The target was the bacterial ribonuclease VapC.

Target sequence: MSAKLVFVDTSAWIEYLNKTSHPAVKEVEESLMLNTAVTCKIVLAELLQGAKSEKEVELIKDLPSVVKVLEESPVVWQDAGLLANRLRKHGKTISLIDCYLAVLAKENKAAILTLDKHFEVIGNYI

Starting binder, a nanobody numbered sequentially: QVQLQESGGGLVAAGGSLRLSCAASGNVDSIRRYGWYRQAPGKERELVASISSSGRTNYADSVKGRFTISRDNAKNTVYLAMASLKPEDTAVYYCAASGIIYLDFGEPLGGIYDYWGQGTQVTVSS

In silico complex, binder last:
Amino acid sequence: MSAKLVFVDTSAWIEYLNKTSHPAVKEVEESLMLNTAVTCKIVLAELLQGAKSEKEVELIKDLPSVVKVLEESPVVWQDAGLLANRLRKHGKTISLIDCYLAVLAKENKAAILTLDKHFEVIGNYI
Amino acid sequence: QVQLQESGGGLVAAGGSLRLSCAASGNVDSIRRYGWYRQAPGKERELVASISSSGRTNYADSVKGRFTISRDNAKNTVYLAMASLKPEDTAVYYCAASGIIYLDFGEPLGGIYDYWGQGTQVTVSS
Repeated sequence: MSAKLVFVDTSAWIEYLNKTSHPAVKEVEESLMLNTAVTCKIVLAELLQGAKSEKEVELIKDLPSVVKVLEESPVVWQDAGLLANRLRKHGKTISLIDCYLAVLAKENKAAILTLDKHFEVIGNYI
Repeated sequence: QVQLQESGGGLVAAGGSLRLSCAASGNVDSIRRYGWYRQAPGKERELVASISSSGRTNYADSVKGRFTISRDNAKNTVYLAMASLKPEDTAVYYCAASGIIYLDFGEPLGGIYDYWGQGTQVTVSS
């Protein structure tokens, strides 16, 4: 039985990389130990955007050596746009990027690990 | 840190009802999700119901239509209303809470829970 893939988003990576006391750190560590951690290029780009030092940049650039970087199907961005449109029609303003992450994780059968409350809202409409 | 305290367990005849309560204290603003687990003798602990910070609920198939999870944000309390109880519902019931969001599209009840109550016994007699 294969273990469940865990899509680690930017907010969870930040806690892990900063070694905070947040419960997400333990969960990220466990997904790395089990080889179930996945992410995507946009998350890696956001982490690089926020890096404060060359050492942090090198750590982030090395993440793909231990974390699978998901590839998107041809329809992921279209489905993300449709999801964002559906959310807006229900009065929910959710970024296109968060919708993209949700659609990408879903098509890869990964669970999302995050601190961002917007994903609870997304979960109700996806 | 978050502390959880359950109450409302007891002995009830089959077909009867009980309402469990779970009072949360401490850093309650950090909570993203509550769940009710149960563990019958000789069985693994299983999640039976969950409720997110946005109020969205999910239920295990075995309790759908009979159990209702709800929350009172003013009292920081989560409830499990149990109706049409069966002997198979006999278990220790645990309140759980999470400070992270774990969104599993294939297993809507799937989650990671960081805080646990001590449990309350529910016994359903035939």

All structures and effects on binding described here came from computation, not from experiment.

## Design 1: positions 54 and 101

When serine 54 to leucine and isoleucine 101 to alanine were introduced into the binder, predicted binding weakened. In CDR2, Ser54 had only grazed the target's Glu120 and Asn124. In CDR3, Ile101 had formed a backbone hydrogen bond with target Thr114 and packed against Thr114, Lys117 and Glu120. Alanine probably sacrificed packing, but no reliable pose emerged, and either mutation could have been responsible. The starting binder remained the template, the best design so far.

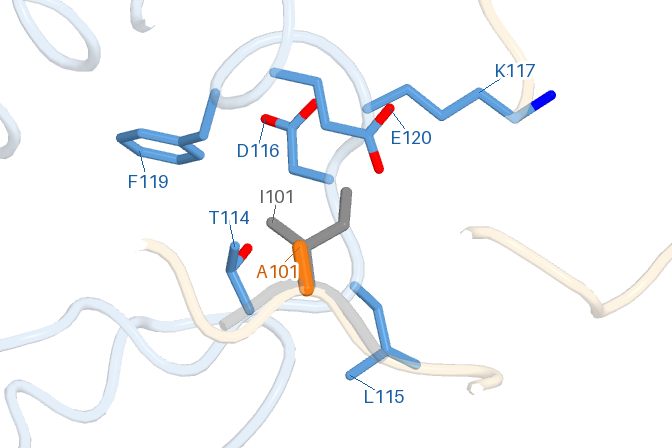
Isoleucine 101 to alanine near target Thr114, Lys117 and Glu120, with the old side chain gray, the new one orange and target residues blue. The close-ups each come from a single predicted structure, whose polar contacts are dashed; the text goes by what most predictions agree on, which may be fewer bonds.

## Design 2: positions 52 and 112

The next design carried serine 52 to glutamate and isoleucine 112 to tryptophan; its predicted binding was diminished. The binder's Ser52 had brushed target Glu120, and its Ile112 had rested against target Glu27. The new pose was uncertain, though charge repulsion from Glu120 or crowding by tryptophan was plausible.

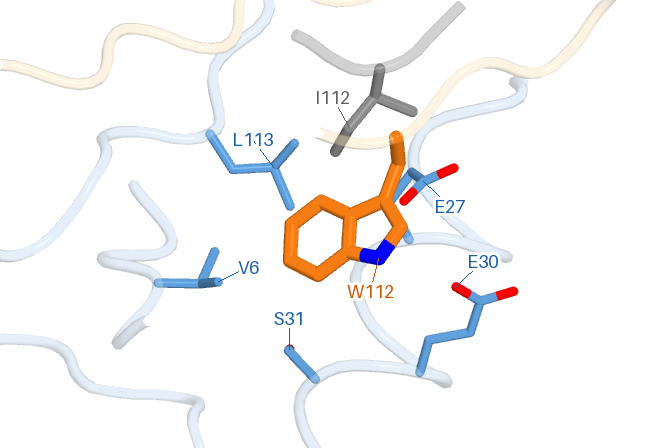
The binder's isoleucine 112 to tryptophan, near target Glu27, Glu30 and Leu113.

## Design 3: positions 103 and 114

The variant with leucine 103 to tyrosine and aspartate 114 to phenylalanine was expected to bind far more weakly than the template. Leu103 had paired backbone to backbone with the target's strand residue Ile112, packing against it and Gly123. The binder's Asp114 had touched target Pro23, close to the like-charged Glu27. Any relief of that repulsion apparently failed to compensate for two new aromatic rings, and the complex could not be modelled with confidence.

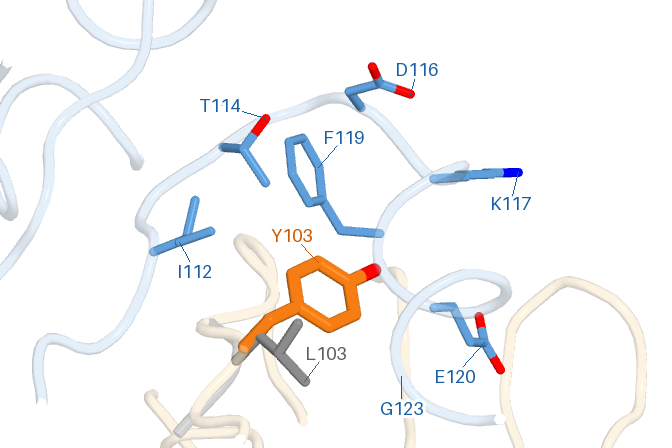
Leucine 103 to tyrosine, near target Ile112, Phe119 and Gly123.

## Design 4: positions 52 and 105

With serine 52 to lysine and phenylalanine 105 to tryptophan, predicted binding fell sharply. Phe105 had nestled among the target's Ala102, Ala105, Lys106, Ile112 and Ile126, a largely nonpolar site that may have been too tight for tryptophan. Lys52 could in principle have paired with target Glu120, but no dependable pose showed what either residue did.

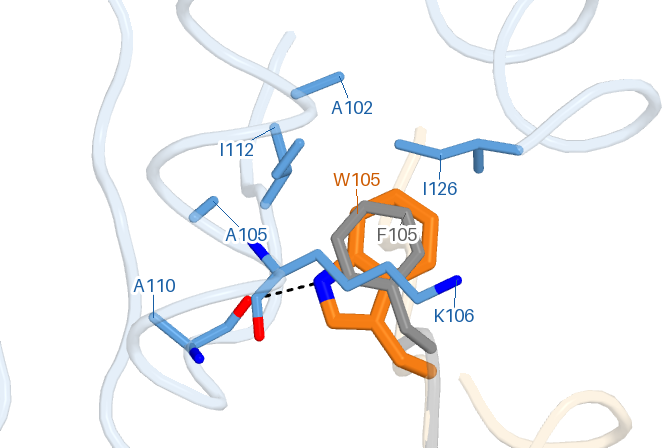
Phenylalanine 105 to tryptophan, among target Ala102, Ala105, Lys106, Ile112 and Ile126.

## Design 5: position 103

Leucine 103 to tryptophan was tested alone; computed binding was reduced. The binder's placement became uncertain. Because tryptophan is also hydrophobic, the loss suggested that shape mattered where leucine had met target Ile112 and Gly123.

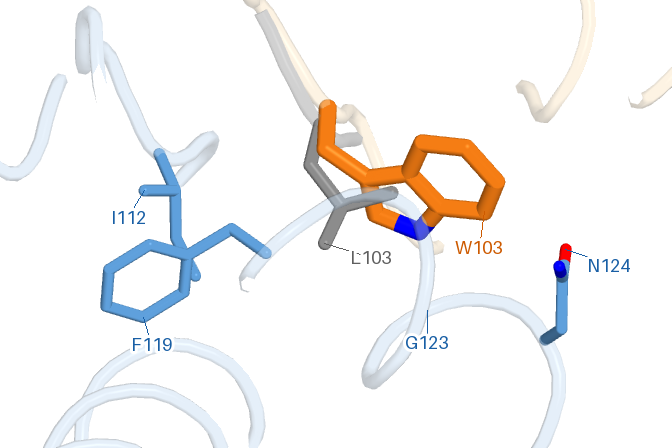
Leucine 103 to tryptophan, near target Ile112, Phe119 and Gly123.

## Design 6: position 103

The leucine 103 to aspartate variant showed far weaker predicted binding than the template. It too lacked a trustworthy pose. A short, charged side chain probably could not replace leucine's nonpolar packing, and burying it would have meant stripping away its water.

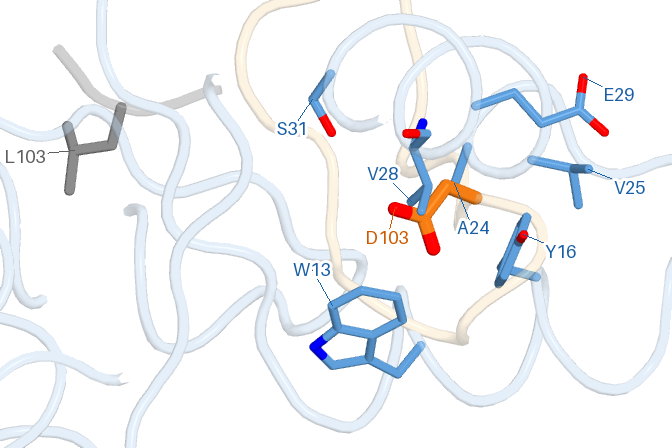
Leucine 103 to aspartate, with the variant laid onto the template's pose and target Trp13, Tyr16 and Val28 among the residues drawn.

## Design 7: positions 103 and 104

When leucine 103 to tyrosine was combined with aspartate 104 to glutamine, predicted binding dropped steeply. Asp104 had formed a salt bridge with target Lys4 and touched Ala111. Neutral glutamine could not supply that charge pairing, although the unresolved pose and the accompanying tyrosine obscured its share of the loss. None of the mutations so far was kept.

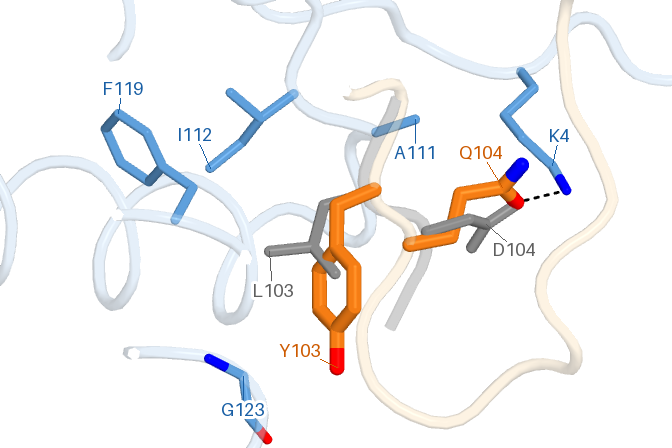
Leucine 103 to tyrosine and aspartate 104 to glutamine, near target Lys4, Ala111 and Ile112.

## Design 8: position 99

This design carried glycine 99 to glutamate; its predicted binding was enhanced. In CDR3, Gly99 had made a backbone hydrogen bond to target His22, whereas Glu99 lay against Pro23 at the start of a helix. The added contact surface or a less flexible loop may have helped, since no salt bridge appeared. This design became the template.

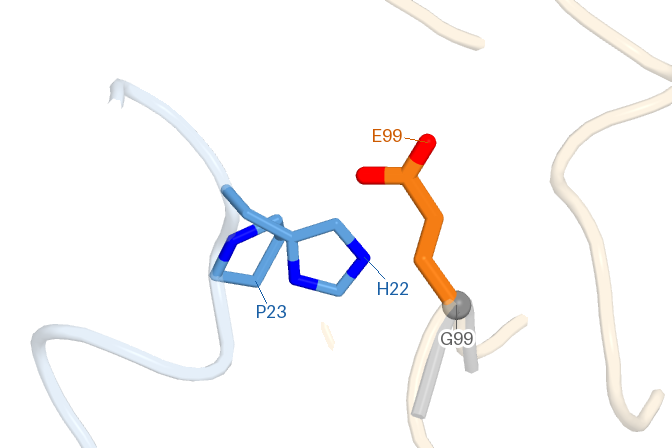
Glycine 99 to glutamate, beside target His22 and Pro23.

## Design 9: positions 101 and 106

The variant with isoleucine 101 to valine and glycine 106 to aspartate was expected to bind more strongly than the template. Val101 kept the backbone bond to target Thr114 and the packing on Thr114 and Glu120, while trading Lys117 for Phe119. Gly106 had made no lasting contact, but Asp106 formed a salt bridge with target Lys4. The binder's Arg32, in CDR1, also gained a hydrogen bond to the backbone of target Leu115. Both mutations were carried forward, though this design could not separate their contributions.

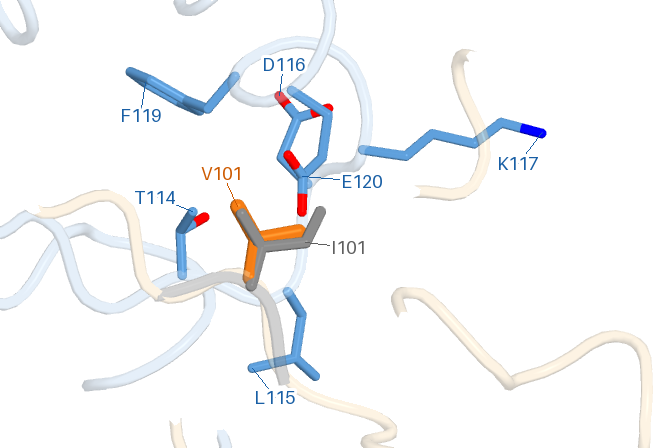
Isoleucine 101 to valine, near target Thr114, Lys117, Phe119 and Glu120.

## Design 10: position 56

When arginine 56 to glycine was introduced, predicted binding stayed about the same. Arg56, in CDR2, had hydrogen-bonded to the backbone of target Gly123 and leaned on Asn124, which glycine scarcely reached. Those contacts seemed to add little, perhaps because ordering a long, flexible side chain has its own cost. The template retained arginine.

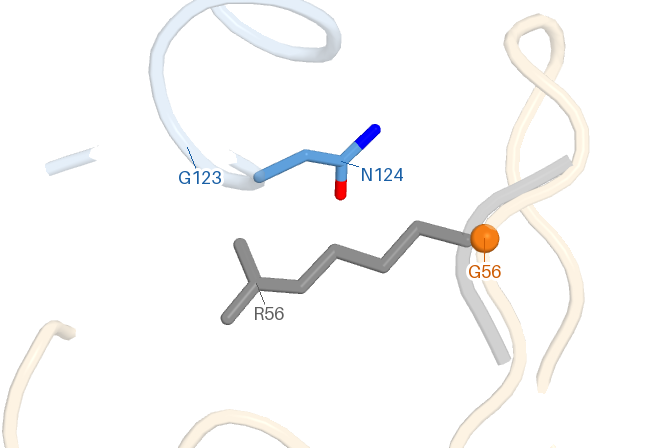
Arginine 56 to glycine, beside target Gly123 and Asn124.

## Design 11: positions 54 and 110

Serine 54 to alanine was paired with glycine 110 to lysine; computed binding improved. Ser54 had by now been touching target Glu120 and hydrogen-bonding to Asn124. Ala54 gave up that bond and packed on Glu120 and Val121, suggesting that a small nonpolar group suited this helix surface. The binder's residue 110 made no persistent contact before or after, though an indirect effect remained possible. Both mutations entered the template.

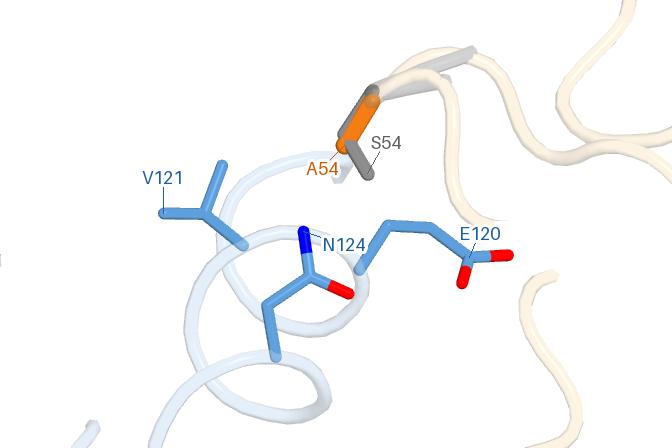
Serine 54 to alanine, near target Glu120, Val121 and Asn124.

## Design 12: positions 99 and 103

The variant with glutamate 99 to proline and leucine 103 to arginine had weaker predicted binding than the template. Pro99 packed on target His22 and Pro23, which Glu99 had only skimmed in this template. Arg103 kept the backbone bond to target Ile112 and gained a salt bridge with Glu120, but lost leucine's packing on Ile112 and Gly123. The binder's Arg56 regained its bond to target Gly123. The lost packing may have outweighed these additions, or proline may have strained the loop.

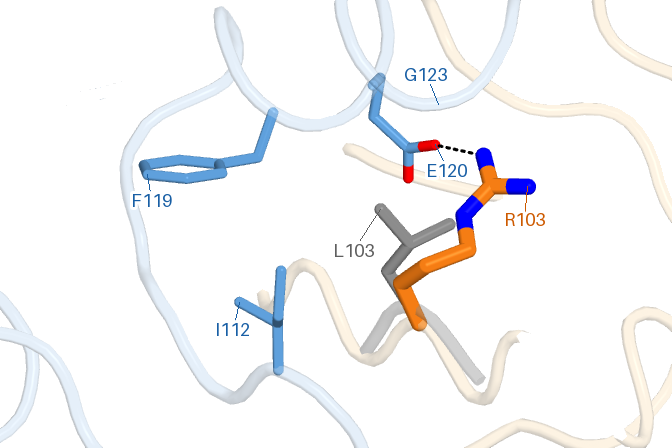
Leucine 103 to arginine, near target Ile112, Glu120 and Gly123.

## Design 13: positions 103 and 105

With leucine 103 to glutamate and phenylalanine 105 to glutamate, predicted binding weakened greatly. Glu103 lost both the backbone bond to target Ile112 and leucine's packing, while Glu105 left phenylalanine's site and merely grazed target Lys106. The salt bridge from the binder's Arg33 to target Glu120 also disappeared. Two carboxylates were probably poor partners for this nonpolar surface.

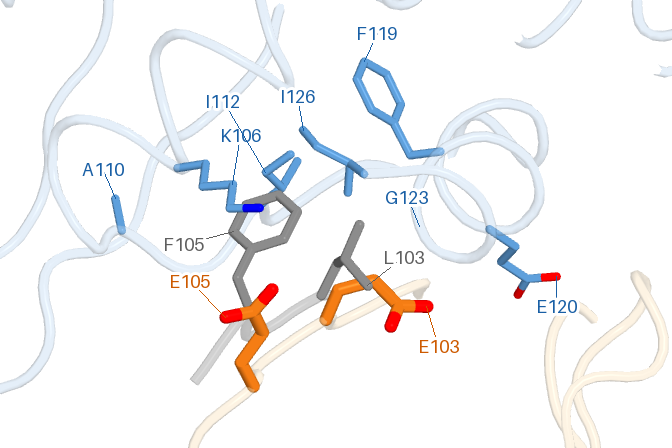
Leucine 103 and phenylalanine 105, each to glutamate, near target Lys106, Ile112, Gly123 and Ile126.

## Design 14: position 106

Aspartate 106 to glycine reversed an earlier mutation; predicted binding was greatly diminished. The salt bridge to target Lys4 gave way to a faint contact. Elsewhere, the binder's Arg32 lost its bond to target Leu115, and its Arg33 and Ser52 lost their hold on Glu120. New contacts from binder Ser53, Arg56 and Ile100 did not compensate. This single change showed that Asp106 mattered in the model, perhaps by steadying the whole pose.

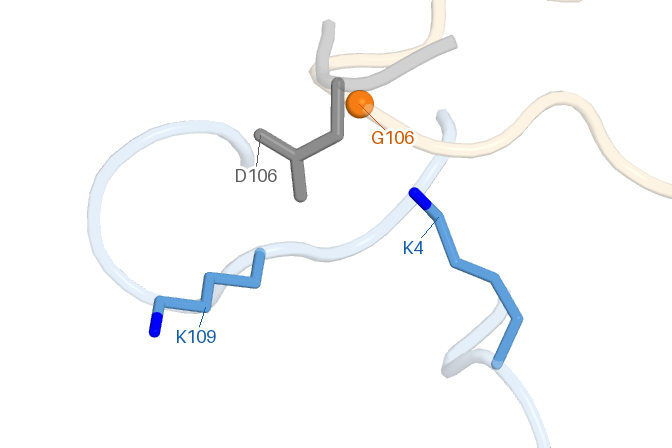
Aspartate 106 to glycine, near target Lys4 and Lys109.

## Design 15: positions 32 and 100

The variant with arginine 32 to leucine and isoleucine 100 to valine was expected to bind less well than the template. Leu32 removed a like-charge pairing with target Lys117, but also lost the packing there and the hydrogen bond to Leu115. The shorter Val100 still met target Ala24 and Leu113 but no longer reached Pro23. Binder Glu99 gained a backbone bond to target His22, while Ala54 slipped off Val121. Either mutation could have caused the decline.

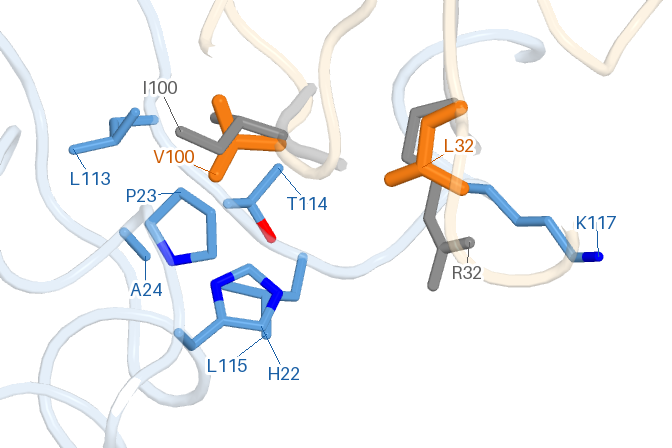
Isoleucine 100 to valine and arginine 32 to leucine, near target Pro23, Ala24, Leu113, Leu115 and Lys117.

## What the predictions favored

Design 11 was the best overall, with a confidently modelled interface and far stronger predicted binding than the start. It carried serine 54 to alanine, glycine 99 to glutamate, isoleucine 101 to valine, glycine 106 to aspartate and glycine 110 to lysine.

Final sequence: QVQLQESGGGLVAAGGSLRLSCAASGNVDSIRRYGWYRQAPGKERELVASISSAGRTNYADSVKGRFTISRDNAKNTVYLAMASLKPEDTAVYYCAASEIVYLDFDEPLKGIYDYWGQGTQVTVSS

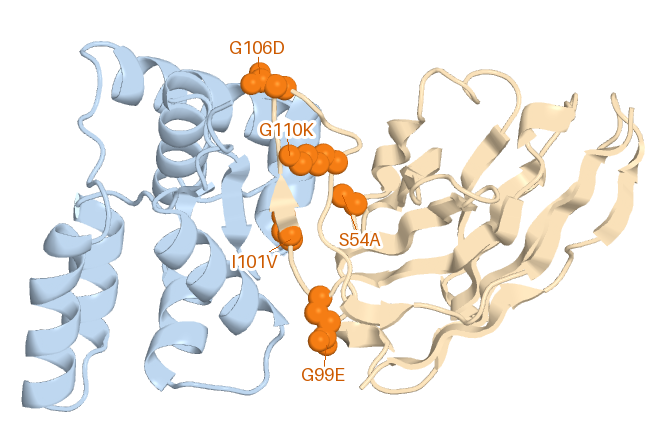
The final complex, with the target pale blue, the binder pale orange and side chains that differ from the start as orange spheres.

The predictions favored a CDR3 that paired its backbone, at Val101 and Leu103, with the target strand running from Ile112 to Thr114. Well-fitted hydrophobic side chains accompanied that pairing: isoleucine at 100, valine at 101, leucine at 103 and phenylalanine at 105. Acidic binder residues at 104 and especially 106 complemented target Lys4. Outside CDR3, the binder's Arg32 bonded to the target backbone, Arg33 paired with target Glu120, and a small Ala54 sat against the same helix. Arg56 appeared dispensable when tested.

The changes to avoid were aromatic or charged replacements for binder Leu103 and the removal of Asp106. Replacing Phe105, Arg32 or Ile100 also accompanied predicted losses, though only alongside other mutations.